An antibody Fv against a helix-turn-helix protein

The binder covers a patch near the N-terminus of a helix-turn-helix protein from Hyphomicrobiales, made up of a short helix, the loop after it and parts of neighbouring helices. All structures and binding effects described here are computed, and none has been measured.

Target sequence: MKLTQWRLTQIKTLTECAALFGLASARTYQRYETGETRADADLVEVIARRTDGQVTATDMHDTRLDWLKVNRPEKFPEAAE

Starting design: VH: EVQLVQSGAEVKKPGESLKISCRGSGYTSTFNFFGWVRQMPGKGLEWMGIIYLALGRTRYSPSFQGQVTISADKSINTAYLQWSSLKASDTAMYYCARFTPPLRPGEEEIDYWGQGTLVTVSS VL: DIQMTQSPSSLSASVGDRVTITCRASQSIGTSLNWYQQKPGKTPKLLIYAASKLQSGVPSRFSGSGSGTDFTLTISSLQPEDFATYYCQQDWGGVEISFGQGTKVEIK

Backbone model:
């Protein structure tokens, strides 16, 4: 499942997830959760482990890709039509 | 059609217990979050807390932690708000609300409210 | 928790007036701010979500602006049906919610 969905099912705040995944702030965590910032492999591995595999590397990739399609559509010229 | 139907109005005395309900219908999703909102007579809206029905996980507003119990029966898609000992200051309208926070940027938030349950506590 | 301070607490205006209501968050909430309208004896009605997005079926005279900590609801030309109480509400993170104290808009 996507990271946002997982966090909501746990009734966790952005601040609590920042602490859970070893991130400096709720805003830093939020950028990864929304896909505004790409999570590197080390963070993706931490997220996968601490969510018991519920949030996978594919989930993190798809979140980043979805964000780019909405906010950087010029990167996807075939989708611009 | 999505509907949130709350239990009927209550007239109680101080010290009595009470459990009010909110039943959702008209949707098949199991991604169900219910919140409770208090409105005292002539006052504003106050968030009380949230429950995720599928897991029974709750989070209370600090002002309501330890004051009420939020619970659920997921088999009938119902959330509950409960007092062990009512006070006159619990006199208010109580709304339930279903929230579906956006999972992706640019998605619309869907906001559904129950009709409210009037609770009157007087001696 | 995130506290929402709404201003003014009440105002009087005439039909056709431009009305502005402000809301301030105790910390940055990005654009995670909604506006509700409530008439006496009625459930709250969502007007604006994500700070500036108009809910379906809401008249275009309603608009929202702001991000971070400072937010504004504007009614460009007040109508008789707009006399109500307005609430801002934050949902940053989706699991902790707070309302402003409300702004009562009354006929002058």
């Amino acid at each position: 499942m996507k990271l946002t969905q997982w966090r909501l099912t746990q009734i966790k705040t952005l601040t609590e997830c920042a602490a859970l995944f070893g991130l400096a702030s709720a805003r830093t965590y939020q950028r990864y959760e929304t896909g505004e910032t790409r999570a590197d492999a080390d963070l993706v591995e931490v997220i996968a482990r601490r969510t018991d595999g519920q949030v996978t590397a594919t989930d993190m990739h798809d979140t980043r890709l979805d964000w780019l399609k909405v906010n950087r559509p010029e990167k996807f010229p075939e989708a611009a039509e | 059609e999505v509907q949130l139907v709350q239990s009927g109005a209550e007239v109680k005395k101080p010290g009595e217990s009470l459990k009010i309900s909110c039943r959702g219908s008209g949707y098949t999703s199991t991604f169900n979050f219910f919140g409770w909102v208090r409105q005292m007579p002539g006052k504003g809206l106050e968030w009380m807390g949230i429950i995720y029905l599928a897991l029974g996980r709750t989070r209370y507003s600090p002002s309501f932690q330890g004051q009420v119990t939020i619970s659920a029966d997921k088999s009938i898609n119902t959330a509950y708000l409960q007092w062990s000992s009512l006070k006159a200051s619990d006199t208010a309208m109580y709304y339930c609300a279903r929230f579906t926070p956006p999972l992706r940027p640019g998605e619309e938030e869907i906001d559904y409210w129950g009709q409210g349950t009037l609770v009157t506590v007087s001696s | 928790d995130i506290q929402m301070t709404q201003s003014p607490s009440s105002l009087s205006a005439s039909v056709g007036d431009r009305v502005t209501i402000t809301c301030r968050a105790s910390q940055s909430i990005g654009t995670s701010l909604n506006w509700y309208q409530q008439k006496p004896g009625k459930t709250p009605k969502l007007l604006i979500y994500a700070a500036s997005k108009l809910q379906s079926g809401v008249p275009s005279r309603f608009s929202g602006s702001g991000s971070g900590t400072d937010f504004t609801l504007t009614i460009s030309s007040l109508q008789p049906e707009d006399f109500a109480t307005y609430y801002c509400q934050q949902d940053w993170g989706g699991v902790e919610i707070s309302f402003g104290q409300g702004t009562k808009v009354e006929i002058k």

Residues are numbered sequentially along each chain, without an antibody numbering scheme, and heavy or light marks a binder residue. Each mutant is built on and compared with the reference, the best design so far.

What happens when heavy Pro101 goes to Met and light Gly94 to Val? The modelled interaction gets weaker. Met101 lies against target Leu8 as the proline did, and Val94 adds contact where glycine only grazed it, but heavy Arg104 loses its salt bridge to target Asp66. Proline and glycine both shape loops, so either replacement may disturb the backbone around Leu8.

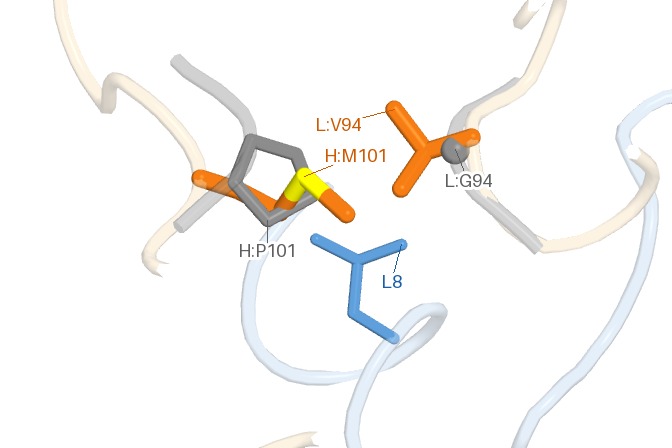
Heavy Pro101 to Met and light Gly94 to Val beside target Leu8, with old side chains gray, new ones orange and target residues blue. These views use one predicted model apiece and draw its polar contacts as dashes; the text follows the consensus of the predictions, so the two can differ.

How does heavy Phe31 to Ser fare? Predicted binding holds level. The CDR-H1 ring covers target Gln5, Leu8 and Thr9, whereas serine makes no lasting contact. The ring apparently contributes less than its footprint suggests.

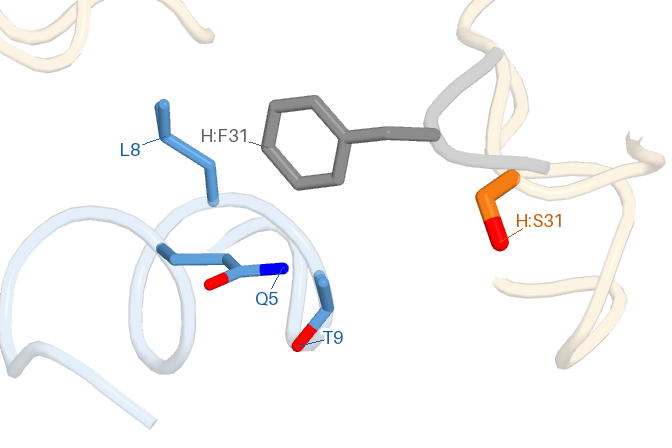
Heavy Phe31 to Ser near target Gln5, Leu8 and Thr9.

What about heavy Ile50 to Leu with heavy Arg57 to Glu? The result is a large predicted loss. In the reference, Ile50 touches target Ile11 and Arg57 hydrogen-bonds to target Gln10. The mutant cannot be placed reliably, leaving open whether the altered branching or the charge reversal is responsible.

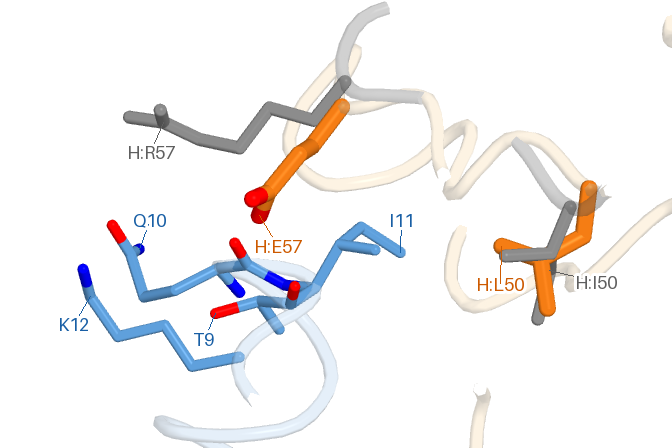
Heavy Ile50 to Leu and Arg57 to Glu, laid onto the reference pose beside target Thr9 to Lys12.

What follows from heavy Arg59 to Trp and light Trp92 to Leu? A predicted loss follows. Trp59 touches target Ile11 and Thr13, but lacks arginine's salt bridge to target Glu16 and hydrogen bond to the Ile11 backbone. Leu92 keeps target Leu14 while giving up Ala26 and the hydrogen bond to Gln30. Light Val95 and Glu96 also leave Thr13. Nonpolar contact seems a poor exchange for these polar bonds.

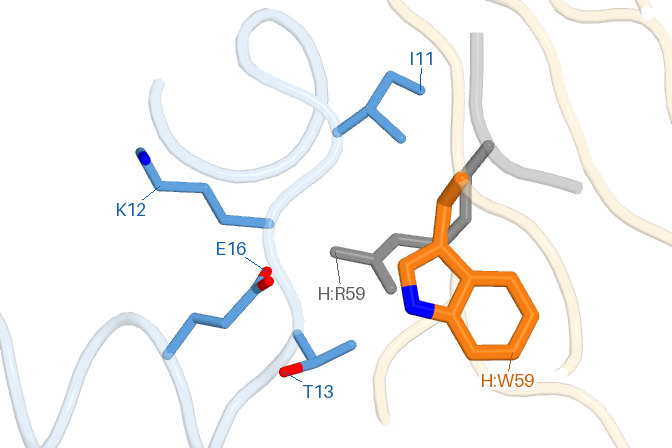
Heavy Arg59 to Trp beside target Ile11, Lys12, Thr13 and Glu16.

Does heavy Leu103 to Phe with light Glu96 to Asp make a difference? The prediction hardly moves. Phe103 meets target Leu8 where leucine met Gln5, and the shorter Asp96 only brushes target Thr13. Both sites may be tolerant, or their effects may cancel.

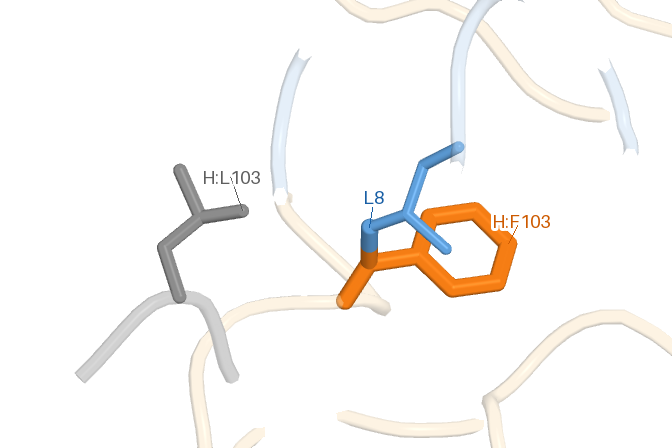
Heavy Leu103 to Phe near target Leu8, with the old binder laid onto the new pose.

What does heavy Tyr52 to Lys do? The modelled interaction gets much weaker. Tyrosine rests against target Thr9 and Ile11, and with lysine no dependable binding arrangement emerges. A flexible, charged chain is probably a poor substitute for a broad ring on this largely nonpolar spot.

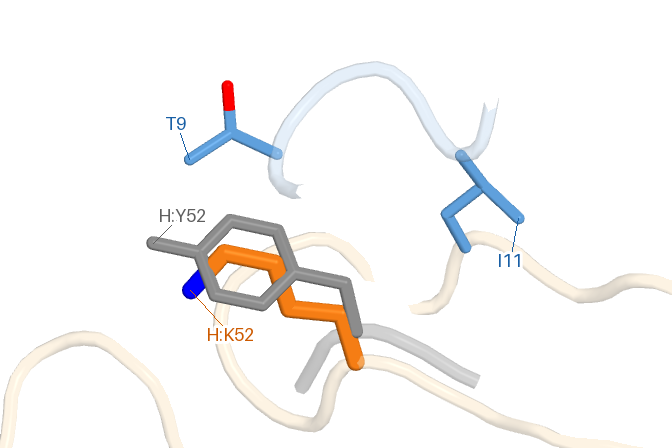
Heavy Tyr52 to Lys beside target Thr9 and Ile11.

What comes of heavy Leu55 to Asn? There is a predicted gain, and this mutant becomes the reference. Leucine only skims target Thr9 and Gln10, while asparagine hydrogen-bonds to the Thr9 backbone. Near the end of a helix, backbone carbonyls often lack partners, which plausibly suits an amide side chain.

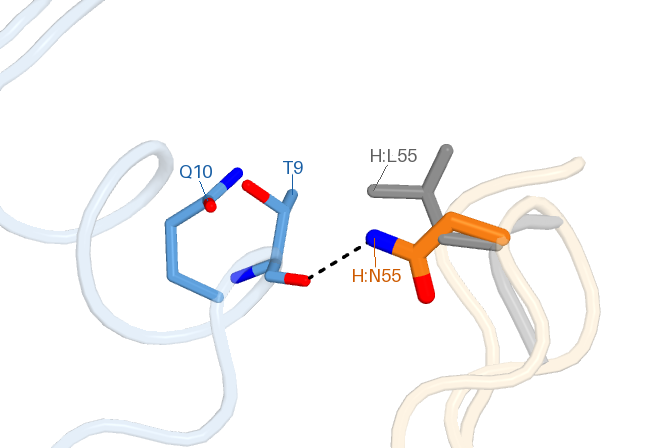
Heavy Leu55 to Asn beside target Thr9 and Gln10.

How do heavy Tyr52 to Phe and heavy Arg59 to Glu fare together? They bring a large predicted loss. The mutant has no trustworthy placement, so its contacts are unknown. Phe52 lacks only the hydroxyl, while Glu59 puts a negative charge where arginine paired with target Glu16. Repulsion is a reasonable suspect, but neither replacement is tested alone.

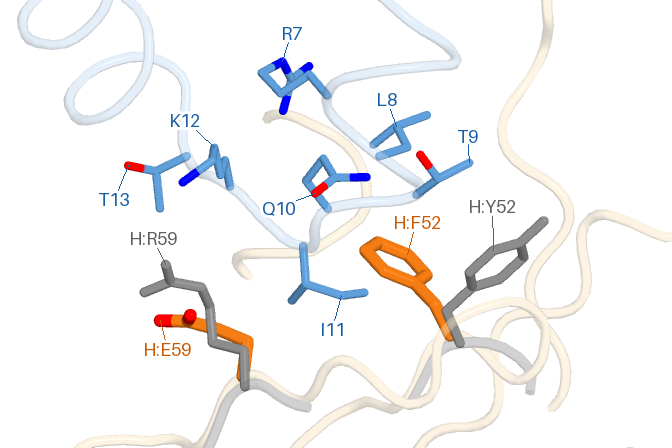
Heavy Tyr52 to Phe and Arg59 to Glu, laid onto the reference pose beside target Arg7 to Thr13.

What if heavy Phe31 goes to Leu and heavy Arg57 to Met? Modelled binding stays about the same. Leu31 retains only target Gln5. Met57 still lies along target Gln10, without arginine's hydrogen bond or its contact with Ile11. A long, uncharged side chain therefore seems sufficient at 57.

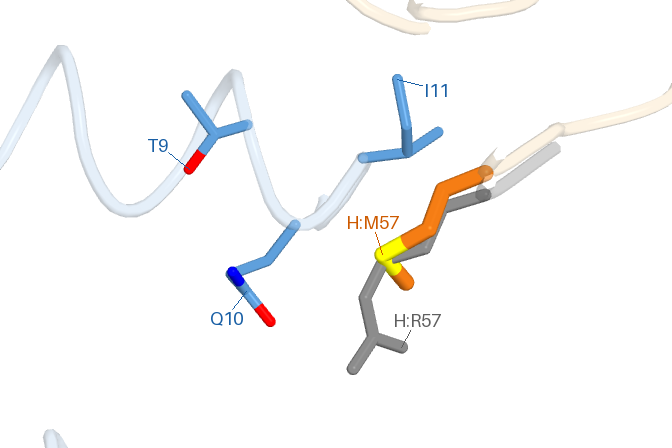
Heavy Arg57 to Met near target Thr9, Gln10 and Ile11.

What is the effect of heavy Phe34 to Ile with light Gly30 to Leu? The modelled interaction gets stronger, and both replacements enter the reference. Position 34 makes no stable target contact either way. Leu30 in CDR-L1 reaches target Arg27, which glycine did not, while the salt bridge from heavy Arg104 to target Asp66 disappears. Leucine against arginine's hydrocarbon stem could explain the gain, though an indirect effect of Ile34 remains possible.

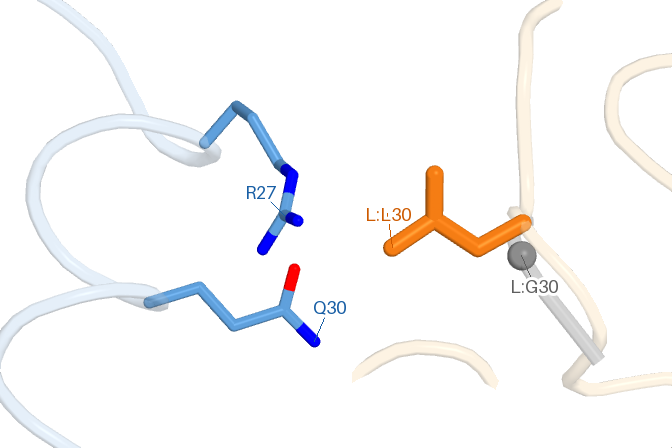
Light Gly30 to Leu near target Arg27 and Gln30.

Does heavy Glu108 to Arg change anything? No clear change is predicted. Neither side chain at this CDR-H3 position engages the target. The bridge from heavy Arg104 to target Asp66 returns without evident benefit, suggesting that it matters little.

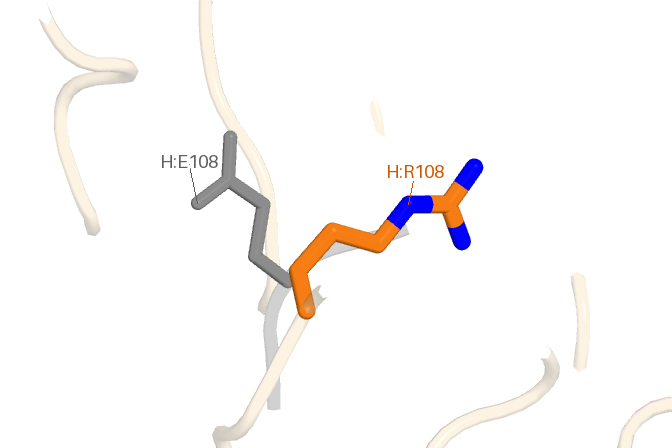
Heavy Glu108 to Arg, with no target residue close enough to be drawn.

Where do heavy Phe33 to Glu and light Trp92 to Phe lead? They lead to a large predicted loss. Phe33 fits against target Leu8 and Ile11, which glutamate scarcely reaches. Phe92 keeps target Leu14 and Ala26 but loses Gln30, having no ring NH to donate a hydrogen bond. Heavy Arg57 also leaves Ile11, while light Val95 picks up target Lys12. A charge beside the hydrophobic pair is likely costly, though the blame cannot be divided.

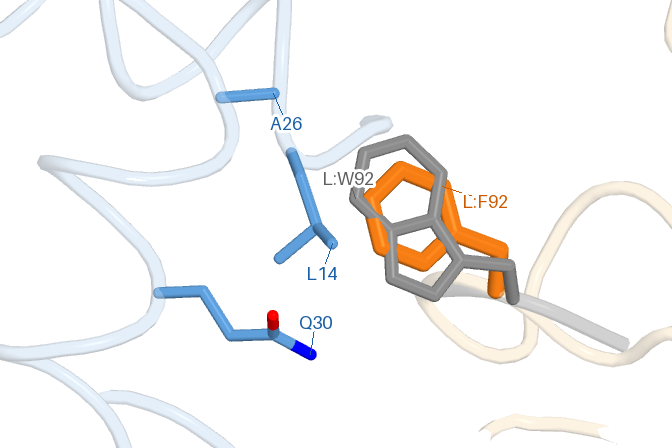
Light Trp92 to Phe beside target Leu14, Ala26 and Gln30.

And heavy Phe31 to Lys? The modelled interaction gets weaker. Lysine gives up the ring's contacts with target Gln5, Leu8 and Thr9. Serine did so too without penalty, in an earlier reference, so lost contact alone is an unlikely explanation. The positive charge may be unwelcome here.

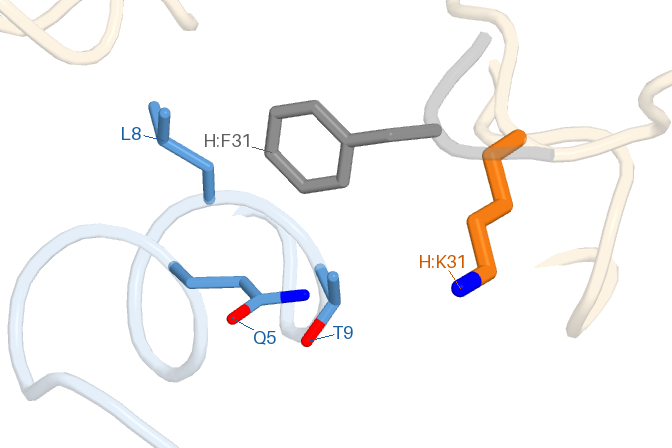
Heavy Phe31 to Lys near target Gln5, Leu8 and Thr9.

What results from heavy Pro101 to Arg with light Val95 to Thr? The pair gives a predicted loss. Arg101 makes only glancing contact with target Leu8, and heavy Phe31 loses that residue too. Thr95 keeps target Ile11 and trades Thr13 for Lys12, hydrogen-bonding to its backbone. That bond may fail to offset the poorer cover of Leu8.

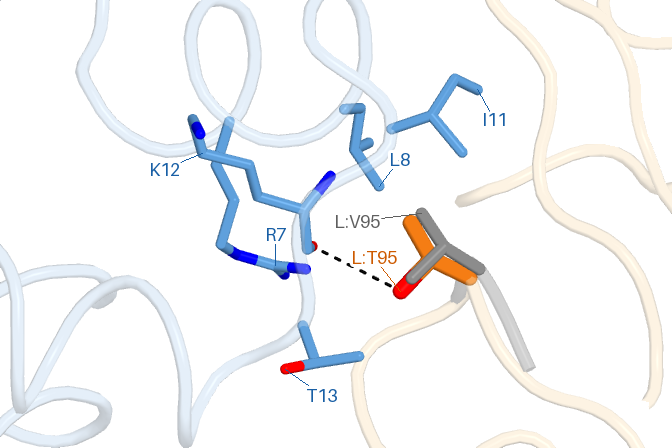
Light Val95 to Thr among target Arg7, Leu8, Ile11, Lys12 and Thr13.

How does heavy Arg57 to His with light Gly93 to Val turn out? Predicted binding weakens sharply. His57 still touches target Gln10 and Ile11, without the hydrogen bond. Val93 loses glycine's backbone hydrogen bond to target Arg7, and light Trp92 loses its bond to target Gln30. Since Met57 lacked the Gln10 bond at no evident cost, disruption of CDR-L3 is the likelier cause.

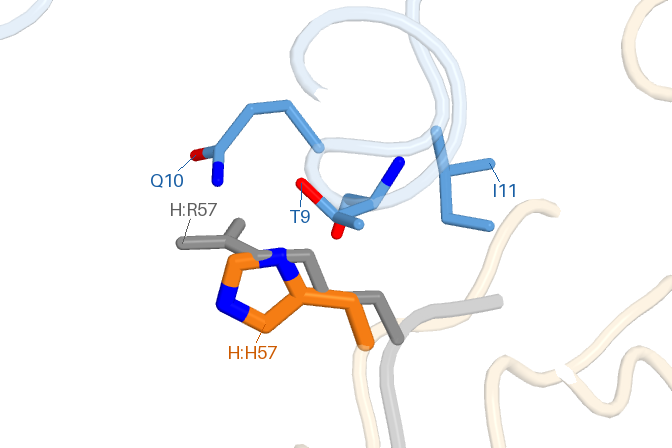
Heavy Arg57 to His beside target Thr9, Gln10 and Ile11.

What happens with heavy Glu108 to Arg plus light Gly94 to Ser? A loss is predicted. Arg108 stays clear of the target and was neutral alone, which points to Ser94. Serine grazes target Leu8 just as glycine does, so contacts offer no explanation. The loop may need glycine's backbone freedom, which would also fit the Val94 mutant.

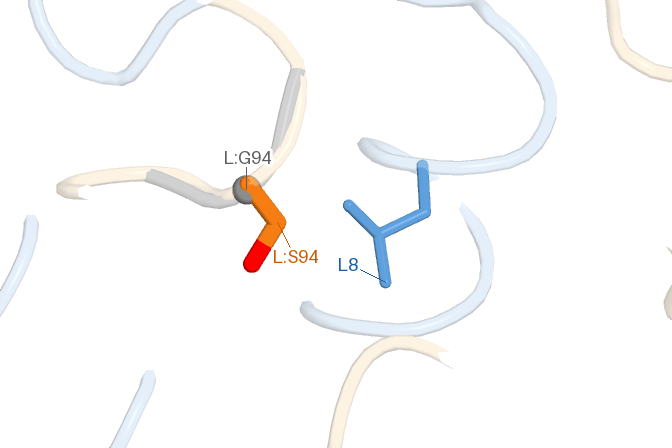
Light Gly94 to Ser near target Leu8.

What does light Gly93 to Phe bring? The modelled interaction becomes far weaker. The ring reaches target Leu14, but the backbone bond to target Arg7 is gone. Light Trp92 loses Leu14 and Ala26, and light Leu30 loses target Arg27, although light Val95 gains target Lys12. As with valine, a side chain here appears to unsettle its neighbours.

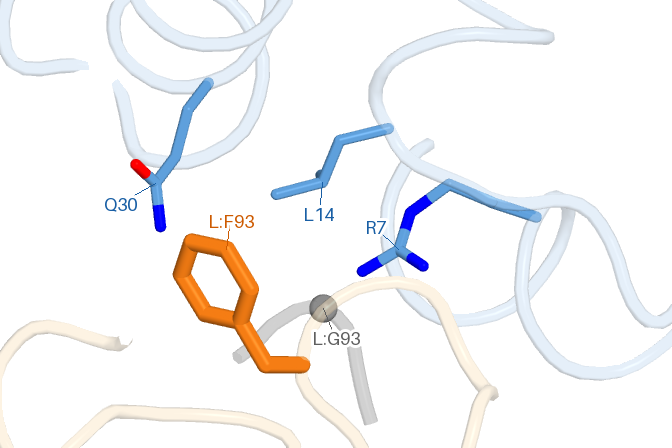
Light Gly93 to Phe among target Arg7, Leu14 and Gln30.

What about heavy Asn55 to Leu with heavy Leu103 to Asp? The outcome is a predicted loss. Leu55 cannot make the hydrogen bond to the backbone of target Thr9, and heavy Arg57 shifts its own bond there from Gln10. Asp103 has little of leucine's contact with target Gln5. Undoing the earlier gain at 55 could suffice, so the role of Asp103 is uncertain.

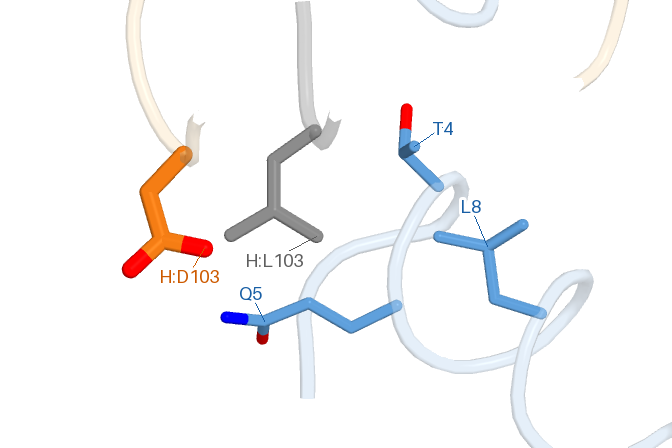
Heavy Leu103 to Asp near target Thr4, Gln5 and Leu8.

The best design overall carries heavy Phe34 to Ile, heavy Leu55 to Asn and light Gly30 to Leu. It shows a large predicted gain over the start, with a confidently modelled interface.

Final design: VH: EVQLVQSGAEVKKPGESLKISCRGSGYTSTFNFIGWVRQMPGKGLEWMGIIYLANGRTRYSPSFQGQVTISADKSINTAYLQWSSLKASDTAMYYCARFTPPLRPGEEEIDYWGQGTLVTVSS VL: DIQMTQSPSSLSASVGDRVTITCRASQSILTSLNWYQQKPGKTPKLLIYAASKLQSGVPSRFSGSGSGTDFTLTISSLQPEDFATYYCQQDWGGVEISFGQGTKVEIK

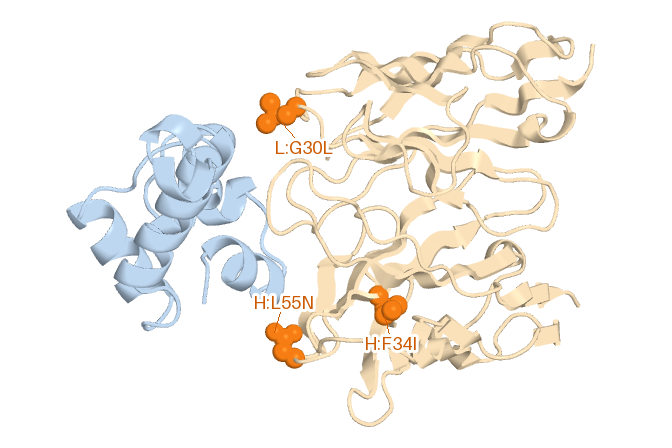
The final complex, with the target pale blue, the binder pale orange and side chains that differ from the start as orange spheres.

For this target, the predictions favor nonpolar cover of Leu8 and Ile11, supplied by heavy Phe33, Ile50, Tyr52 and Pro101 and light Val95. Around it they favor well-placed polar groups: heavy Asn55 for the target's Thr9 backbone, heavy Arg59 for its Glu16 and Ile11 backbone, and light Trp92 for its Gln30, with the ring against Leu14 and Ala26. Light Leu30 extends the contact to target Arg27. Single replacements support Tyr52, Asn55 and light Gly93 most directly, while the case for the others comes from pairs.

The predictions also favor keeping glycine at light 93, whose backbone bonds to target Arg7, and probably at light 94. Heavy 31, 57, 103 and 108 allow some variety. Lysine at heavy 31 or 52 is best avoided, as, less certainly, are glutamate at heavy 33, 57 or 59 and arginine at heavy 101.